Substitutions in a minibinder against a WD40/YVTN/BNR-like protein

The target is a WD40/YVTN/BNR-like repeat-containing protein from Paraburkholderia phosphatilytica.

Target sequence: TWKVSKLPPPPGGGKADRNLYRIFADRAGTLYIAAEKGTVLRSRDHGASWEYRDTGNKGSLWTGTAASDGSLYVGGLLGHLYRSSDGGDSWTAIDSGSNGSITDLVAAGDQVLGVGLEGFVITGASGAARFTAKERLDRASLTALIVPDAGASAAKSAAKGAGTPILFSEEGILKAE

Starting binder sequence: DDDDDFDLVPYRDKDGNLILFPFEDYLDRLAGSRFDRRIARALFRSVYIFFVLKGDYSFEDLVSRHKELVRRFFS

Structure prediction before any mutation:
Amino acid sequence: TWKVSKLPPPPGGGKADRNLYRIFADRAGTLYIAAEKGTVLRSRDHGASWEYRDTGNKGSLWTGTAASDGSLYVGGLLGHLYRSSDGGDSWTAIDSGSNGSITDLVAAGDQVLGVGLEGFVITGASGAARFTAKERLDRASLTALIVPDAGASAAKSAAKGAGTPILFSEEGILKAE
Amino acid sequence: DDDDDFDLVPYRDKDGNLILFPFEDYLDRLAGSRFDRRIARALFRSVYIFFVLKGDYSFEDLVSRHKELVRRFFS
Repeated sequence: TWKVSKLPPPPGGGKADRNLYRIFADRAGTLYIAAEKGTVLRSRDHGASWEYRDTGNKGSLWTGTAASDGSLYVGGLLGHLYRSSDGGDSWTAIDSGSNGSITDLVAAGDQVLGVGLEGFVITGASGAARFTAKERLDRASLTALIVPDAGASAAKSAAKGAGTPILFSEEGILKAE
Repeated sequence: DDDDDFDLVPYRDKDGNLILFPFEDYLDRLAGSRFDRRIARALFRSVYIFFVLKGDYSFEDLVSRHKELVRRFFS
């Protein structure tokens, strides 16, 4: 159960009015919110108080996830992607493999996957500083993904069959290519 | 043990307070049926990003659209 809390003023002053897009947690239970103006908000007390972190670019961050190795990833507008290996204290820009805006990032096993508005899927190993992109033939604008749980006990039948992402658009699920 | 399924929607009310929408309670009320919560959460993220892109969804519209997609997907 999470509580209502008041955000502090941003660094440099002014109102706490940055748009907030995606919350995610790491394994330690630290919470992160990807936000406007290249901002990541962090809470170490279960949402009771929040602090600002800056990725160094003013582009909006629409999504983020914590990878299996403890690395954090946030990304969004124009394909910008940032990685933190220190619990969100600092962020480094990395190559997402795409210039299209990233709408969702998820961790799955040893990988991080993402999708975006230009009909692409990006993939990188957990902890990677470089991702690669594959564009769908139909260039369908993608808004979210999940990677079906292959399960620790589930047999791995084909190379990608058990972990093939399910892709979403504004109208729901898209077929895999 | 992976908390990627622990989706909350950070929302700012008209007084500027951060509200974390209790998504688990919402899903419990939405369902008289058992459905894959990861898919339901992904559908919510999908609707939410259009709220961001359009700039003109109310939170009520977002919830209504999400309910429509869940109904169609699991019908």

Every structure and effect on binding reported here is computed, not measured.

Design 1. L43E replaces a leucine in the binder's second helix that rests against target Phe168. The variant is predicted to associate less readily than the baseline, initially the starting sequence. No reliable bound structure emerges, but a carboxylate is probably a poor partner for this aromatic ring.

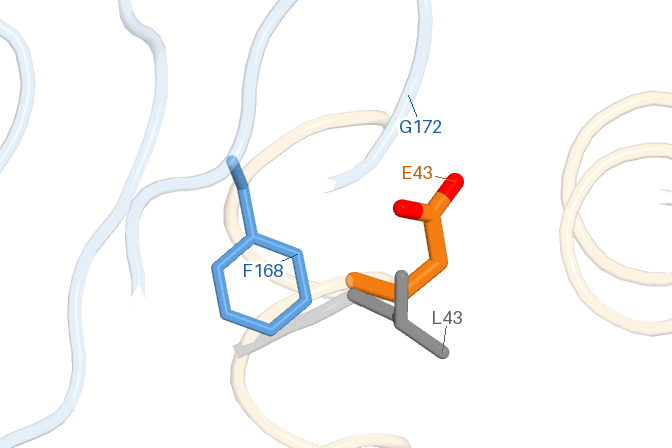
L43E beside target Phe168 and Gly172, with the old side chain gray, the new one orange and target residues blue. These views use one predicted model apiece and draw its polar contacts as dashes; a bond that most other predictions lack is treated as absent in the text.

Design 2. R12K, S46H and Y48F alter three hydrogen-bonding residues: Arg12 bonds to the backbone of target Ala16, Ser46 to target Thr143 and the Ser169 backbone, and Tyr48 to the target Leu20 backbone. Together they likely make the binder looser than the baseline. The bound arrangement is uncertain. Phenylalanine lacks tyrosine's bonding hydroxyl, though no single substitution can be blamed.

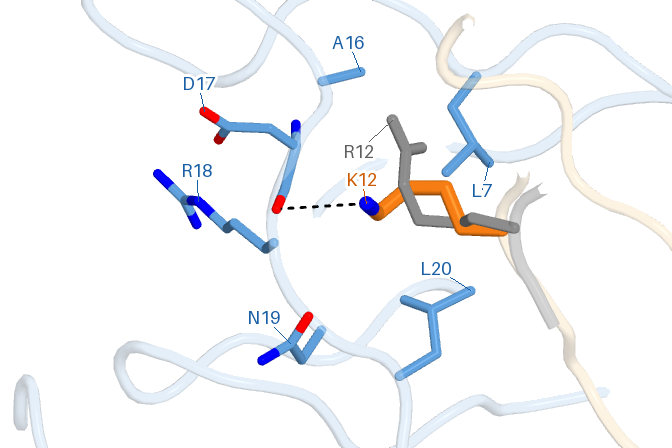
R12K near target Ala16, Asp17 and Arg18.

Design 3. A42D changes a second-helix alanine lying against target Phe168. The result is a large predicted loss of affinity. With no dependable complex to inspect, the likely explanation is that aspartate forces charge and extra bulk into a close nonpolar contact.

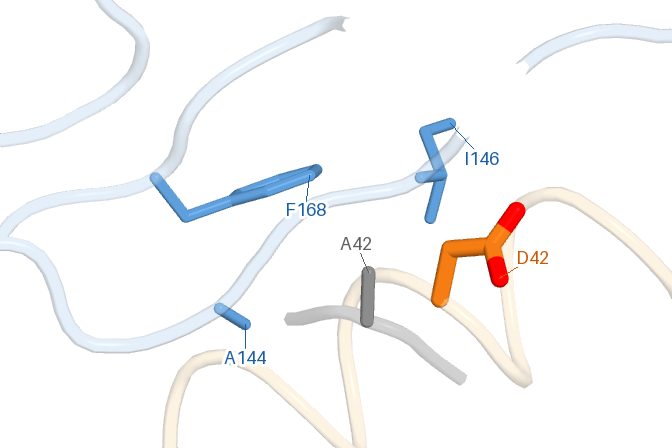
A42D with target Ala144, Ile146 and Phe168.

Design 4. L53F, L69F and F73A are combined. Leu53 contacts target Trp62 and Leu117; in the third helix, Leu69 grazes target Glu170 and Glu171, and Phe73 meets target Ile173. The set leaves predicted binding about as it is and is not kept. Phe53 retains only Trp62, Ala73 makes no lasting contact, and binder Ile49 loses target Thr143. Phe69 packs against target Glu170, Glu171 and Gly172, perhaps offsetting those losses.

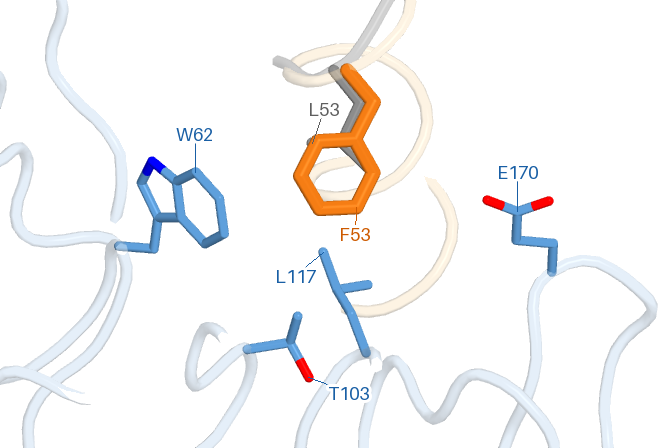
L53F among target Trp62, Thr103, Leu117 and Glu170.

Design 5. S46V removes the serine that hydrogen-bonds to target Thr143 and Ser169. Predicted binding stays about level, so the baseline stands. Valine leans on target Phe168 instead, suggesting that a small nonpolar contact can substitute for those bonds.

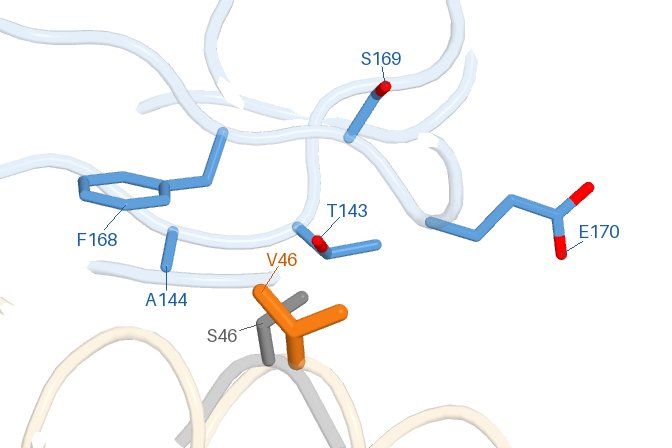
S46V near target Thr143, Phe168 and Ser169.

Design 6. R45S shortens a second-helix arginine that forms a salt bridge with target Asp104, bonds to the target Leu145 backbone and lies against the like-charged target Arg22. The variant is expected to associate less readily than the baseline. Its placement is unresolved, but serine has neither the charge nor the reach of arginine. The lost interactions apparently outweigh any relief from repulsion.

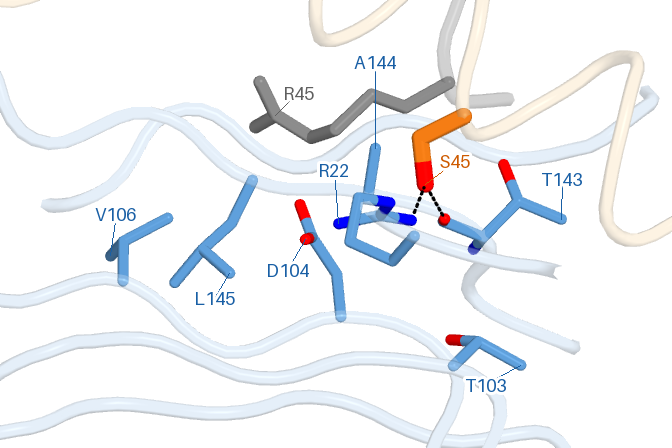
R45S with target Arg22, Asp104 and Leu145.

Design 7. R12F, R38Y and R45V replace three arginines, which bond to the target backbone at Ala16, Val147 and Leu145 respectively. They likely make the binder much looser, and no trustworthy complex is obtained. Losing the salt bridge to target Asp104 plausibly contributes, as in design 6, while the other substitutions may add to the cost.

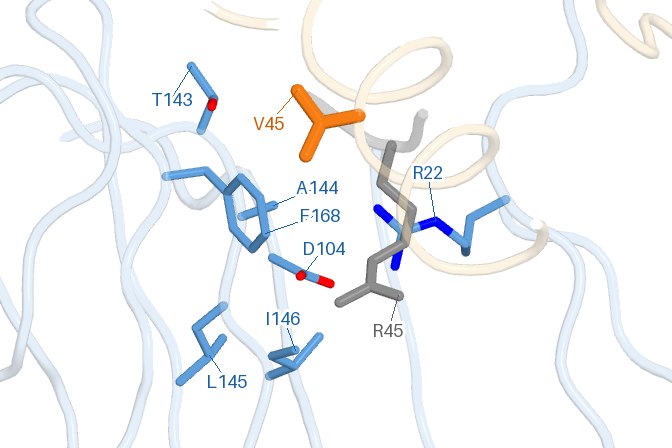
R45V near target Arg22, Asp104 and Leu145.

Design 8. A42W, F50E and R65H change the alanine against target Phe168, a phenylalanine against target Glu170, and a third-helix arginine that pairs with target Glu171. Predicted affinity suffers a large loss, with no settled binding geometry. Tryptophan may crowd Phe168, glutamate may repel Glu170, and histidine is unlikely to keep the salt bridge. These effects cannot be separated.

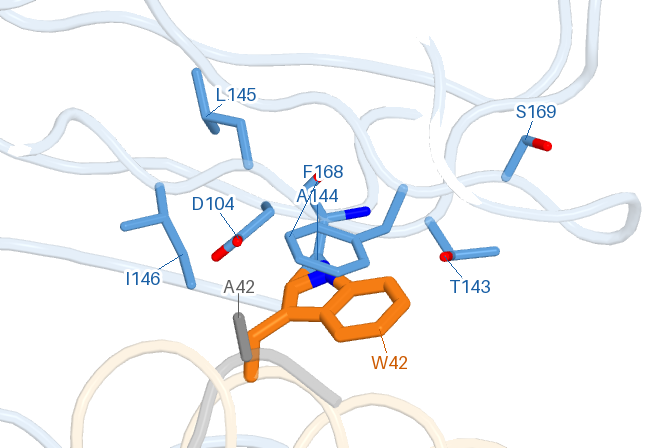
A42W beside target Ala144, Ile146 and Phe168.

Design 9. R45L, F50Y and L69M alter the partner of target Asp104, the ring on target Glu170, and the leucine at the edge of target Glu170 and Glu171. Their predicted effect is to weaken binding. The complex is poorly defined, but leucine, like serine and valine, cannot supply the charge at position 45, which could account for the decline.

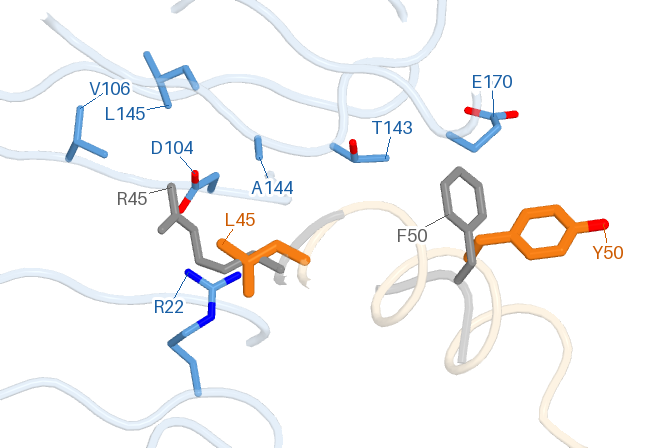
R45L and F50Y with target Arg22, Asp104 and Glu170.

Design 10. A42P, S46F and F73S replace residues that touch target Phe168, Thr143 and Ser169, and Ile173, respectively. Predicted binding drops sharply, and the model cannot place the binder with confidence. Proline may distort the second helix, and phenylalanine may be too large for position 46, although neither is tested alone.

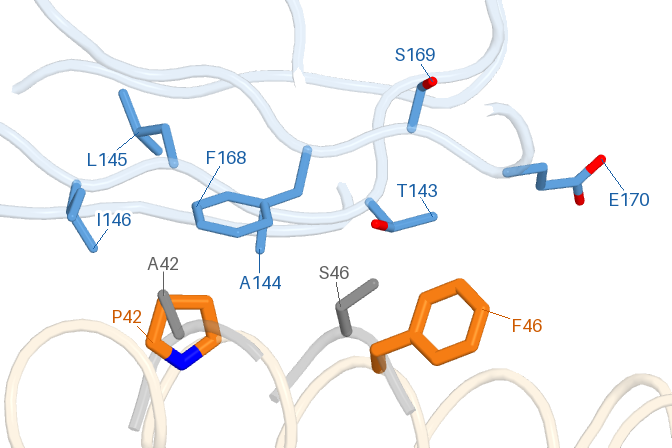
S46F and A42P near target Thr143, Phe168 and Ser169.

Design 11. L8A and I19V trim strand residues that contact target Ile23 and Val4, while F50L replaces the ring on target Glu170. The variant is predicted to associate about as readily as the baseline and is set aside. Ala8 only brushes Ile23, and binder Ser46 loses its bond to target Ser169. Val19 adds target Trp2 and Leu50 adds target Thr143, so small gains and losses may cancel.

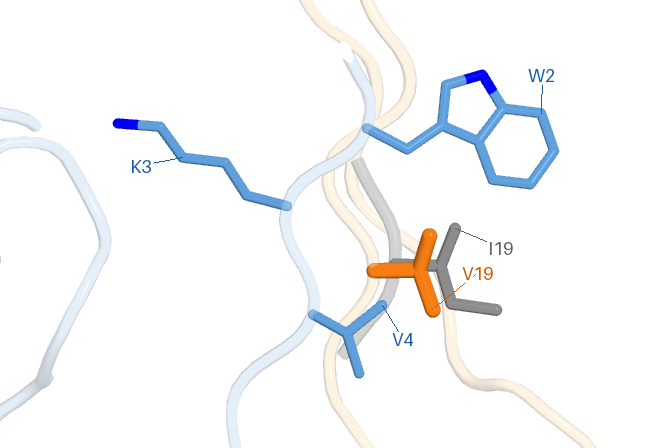
I19V beside target Trp2, Lys3 and Val4.

Design 12. I19T, V52E and R65L change the contacts with target Val4, Tyr21 and Glu171, respectively. They likely make the binder far looser than the baseline. No credible bound structure results. Two nonpolar contacts turn polar and a salt bridge partner disappears, any of which could be costly.

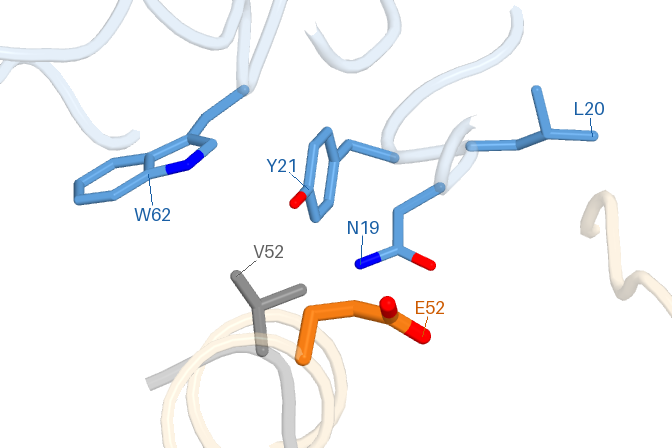
V52E near target Asn19, Tyr21 and Trp62.

Design 13. I49L changes the branching of a second-helix residue that lies against target Trp62, Thr103 and Thr143. It brings a large predicted gain in affinity and becomes the baseline. Leu49 keeps Trp62 and Thr103 and exchanges Thr143 for target Tyr21. Elsewhere, binder Phe35 gains target Ile146, Pro148 and Ile166, while binder Leu53 loses target Leu117. Leucine probably fits the two aromatic residues better and may let the helix settle differently.

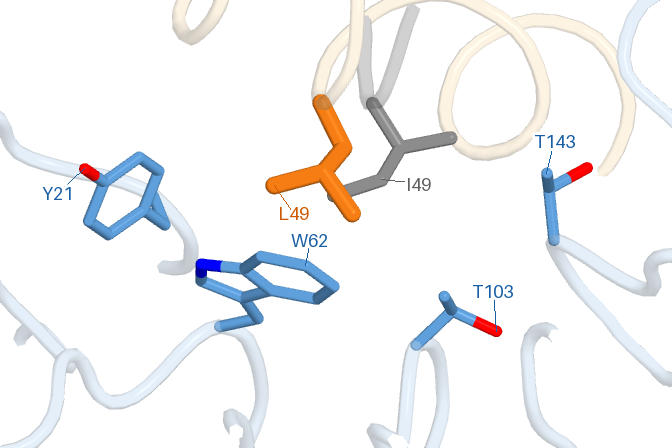
I49L among target Tyr21, Trp62, Thr103 and Thr143.

Design 14. V47H replaces a second-helix valine that has no persistent target contact. It weakens predicted binding and is dropped. Histidine makes no lasting contact either. Binder Ser46 gains packing against target Thr143, but binder Leu8, Pro22 and Phe35 lose target Ile23, Thr1 and Ile146, respectively. Local contacts do not explain this; an indirect effect on the binder's fold is possible.

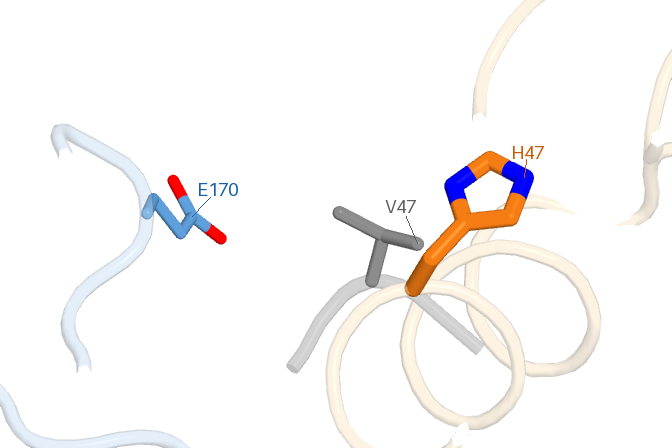
V47H with target Glu170.

Design 15. P10I changes a first-strand proline on target Leu20 and Ile23, while L69M and F73Y change residues on target Glu171 and Ile173. Predicted binding goes up, and all three enter the baseline. Ile10 adds target Ile33, whereas Met69 has no stable contact. Tyr73 packs against target Phe168, Gly172 and Ile173 and hydrogen-bonds to the backbone of Ser169 and Gly172. Binder Leu8, Arg12 and Phe35 lose some packing. The tyrosine's bonds and the isoleucine's wider nonpolar contact are both plausible sources of the gain, but neither is isolated.

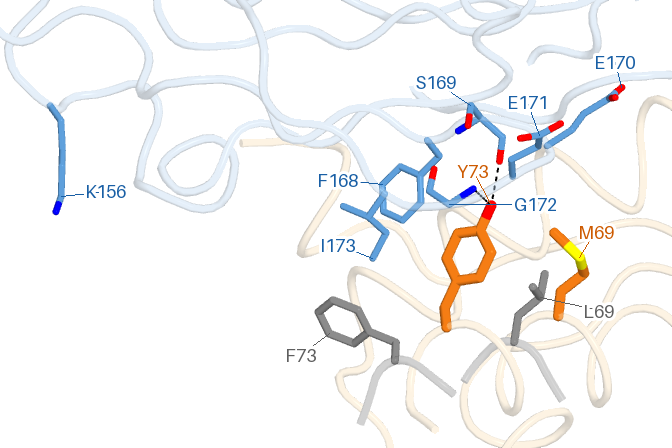
F73Y and L69M near target Phe168, Ser169, Glu171, Gly172 and Ile173.

Design 16. I19V, F50V and Y73D replace residues now touching target Trp2, target Thr143 and the target stretch from Phe168 to Ile173. The variant is predicted to associate far less readily than the baseline. Val19 contacts target Trp2 and Val4, Val50 shifts to target Glu170, and binder Ser46 loses its packing on Thr143. Asp73 only skims target Glu171 and Gly172. Losing the tyrosine's ring and bonds while adding charge near glutamates is a likely cause, though F50V may share it.

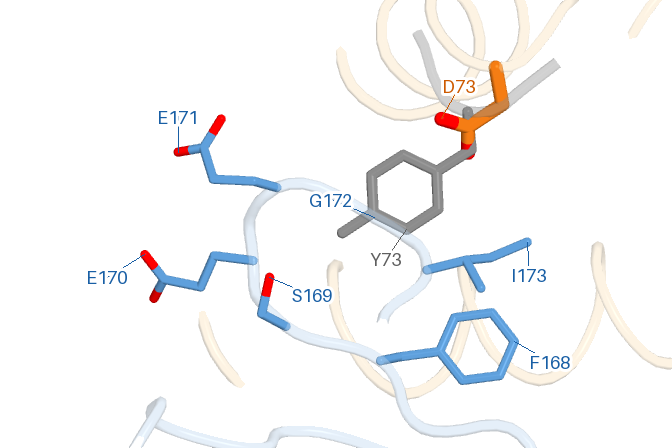
Y73D with target Phe168, Ser169, Glu171, Gly172 and Ile173.

Design 17. R12I removes a first-strand arginine that bonds to the backbone of target Ala16 and Arg18. It likely leaves the binder neither tighter nor looser, and is not adopted. Ile12 rests on target Leu20, binder Asp25 gains a bond to the target Thr1 backbone, and binder Phe50 reaches target Leu117. These contacts may compensate for the arginine's bonds.

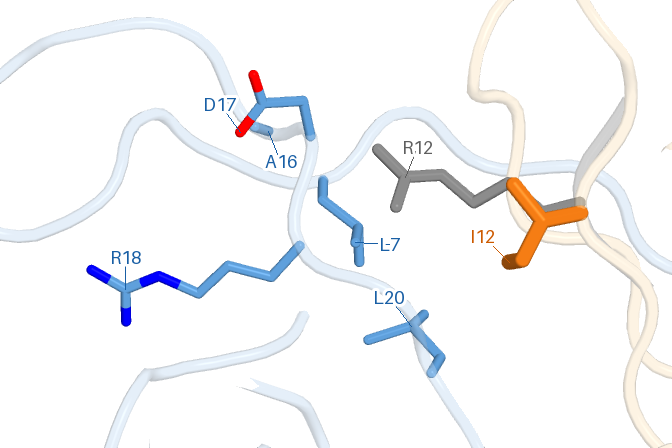
R12I near target Ala16, Arg18 and Leu20.

The best overall is design 15, which carries P10I, I49L, L69M and F73Y. It has a confidently modelled interface and is predicted to bind far better than the start.

Final binder sequence: DDDDDFDLVIYRDKDGNLILFPFEDYLDRLAGSRFDRRIARALFRSVYLFFVLKGDYSFEDLVSRHKEMVRRYFS

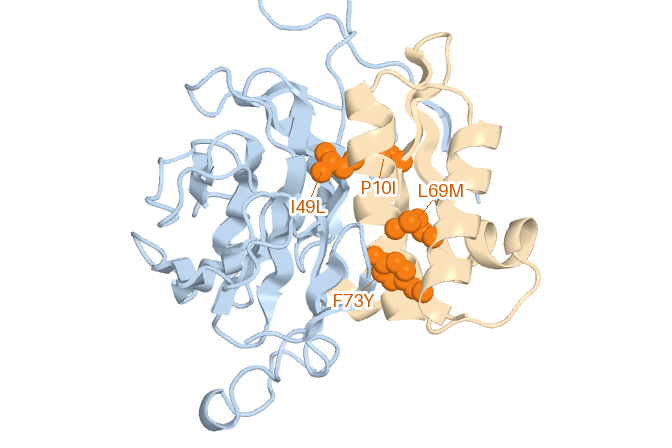
The final complex, with the target pale blue, the binder pale orange and side chains that differ from the start as orange spheres.

Against this target, the predictions favor a second helix with closely fitted nonpolar side chains. Leucine at 49, meeting target Tyr21 and Trp62, is the clearest preference. Target Phe168 suits a small alanine at 42 and a leucine at 43. Arginine at 45 supplies the charge for target Asp104, and position 46 accepts serine or valine.

On either side, the favored design pairs binder Leu18 and Leu20 with the target backbone at Ser5 and Lys3, sets Ile10 on target Leu20, Ile23 and Ile33, and uses Tyr73 for both packing and backbone bonds around target Gly172. Support for Ile10 and Tyr73 is joint. Position 12 tolerates arginine or isoleucine.

The predictions argue against acidic residues beside target Phe168, removing the charge at 45, and histidine at 47. Less certainly, since they appear only in combinations, they disfavor bulk or proline at 42, large rings at 46, acidic residues at 50, 52 or 73, and replacing Arg65.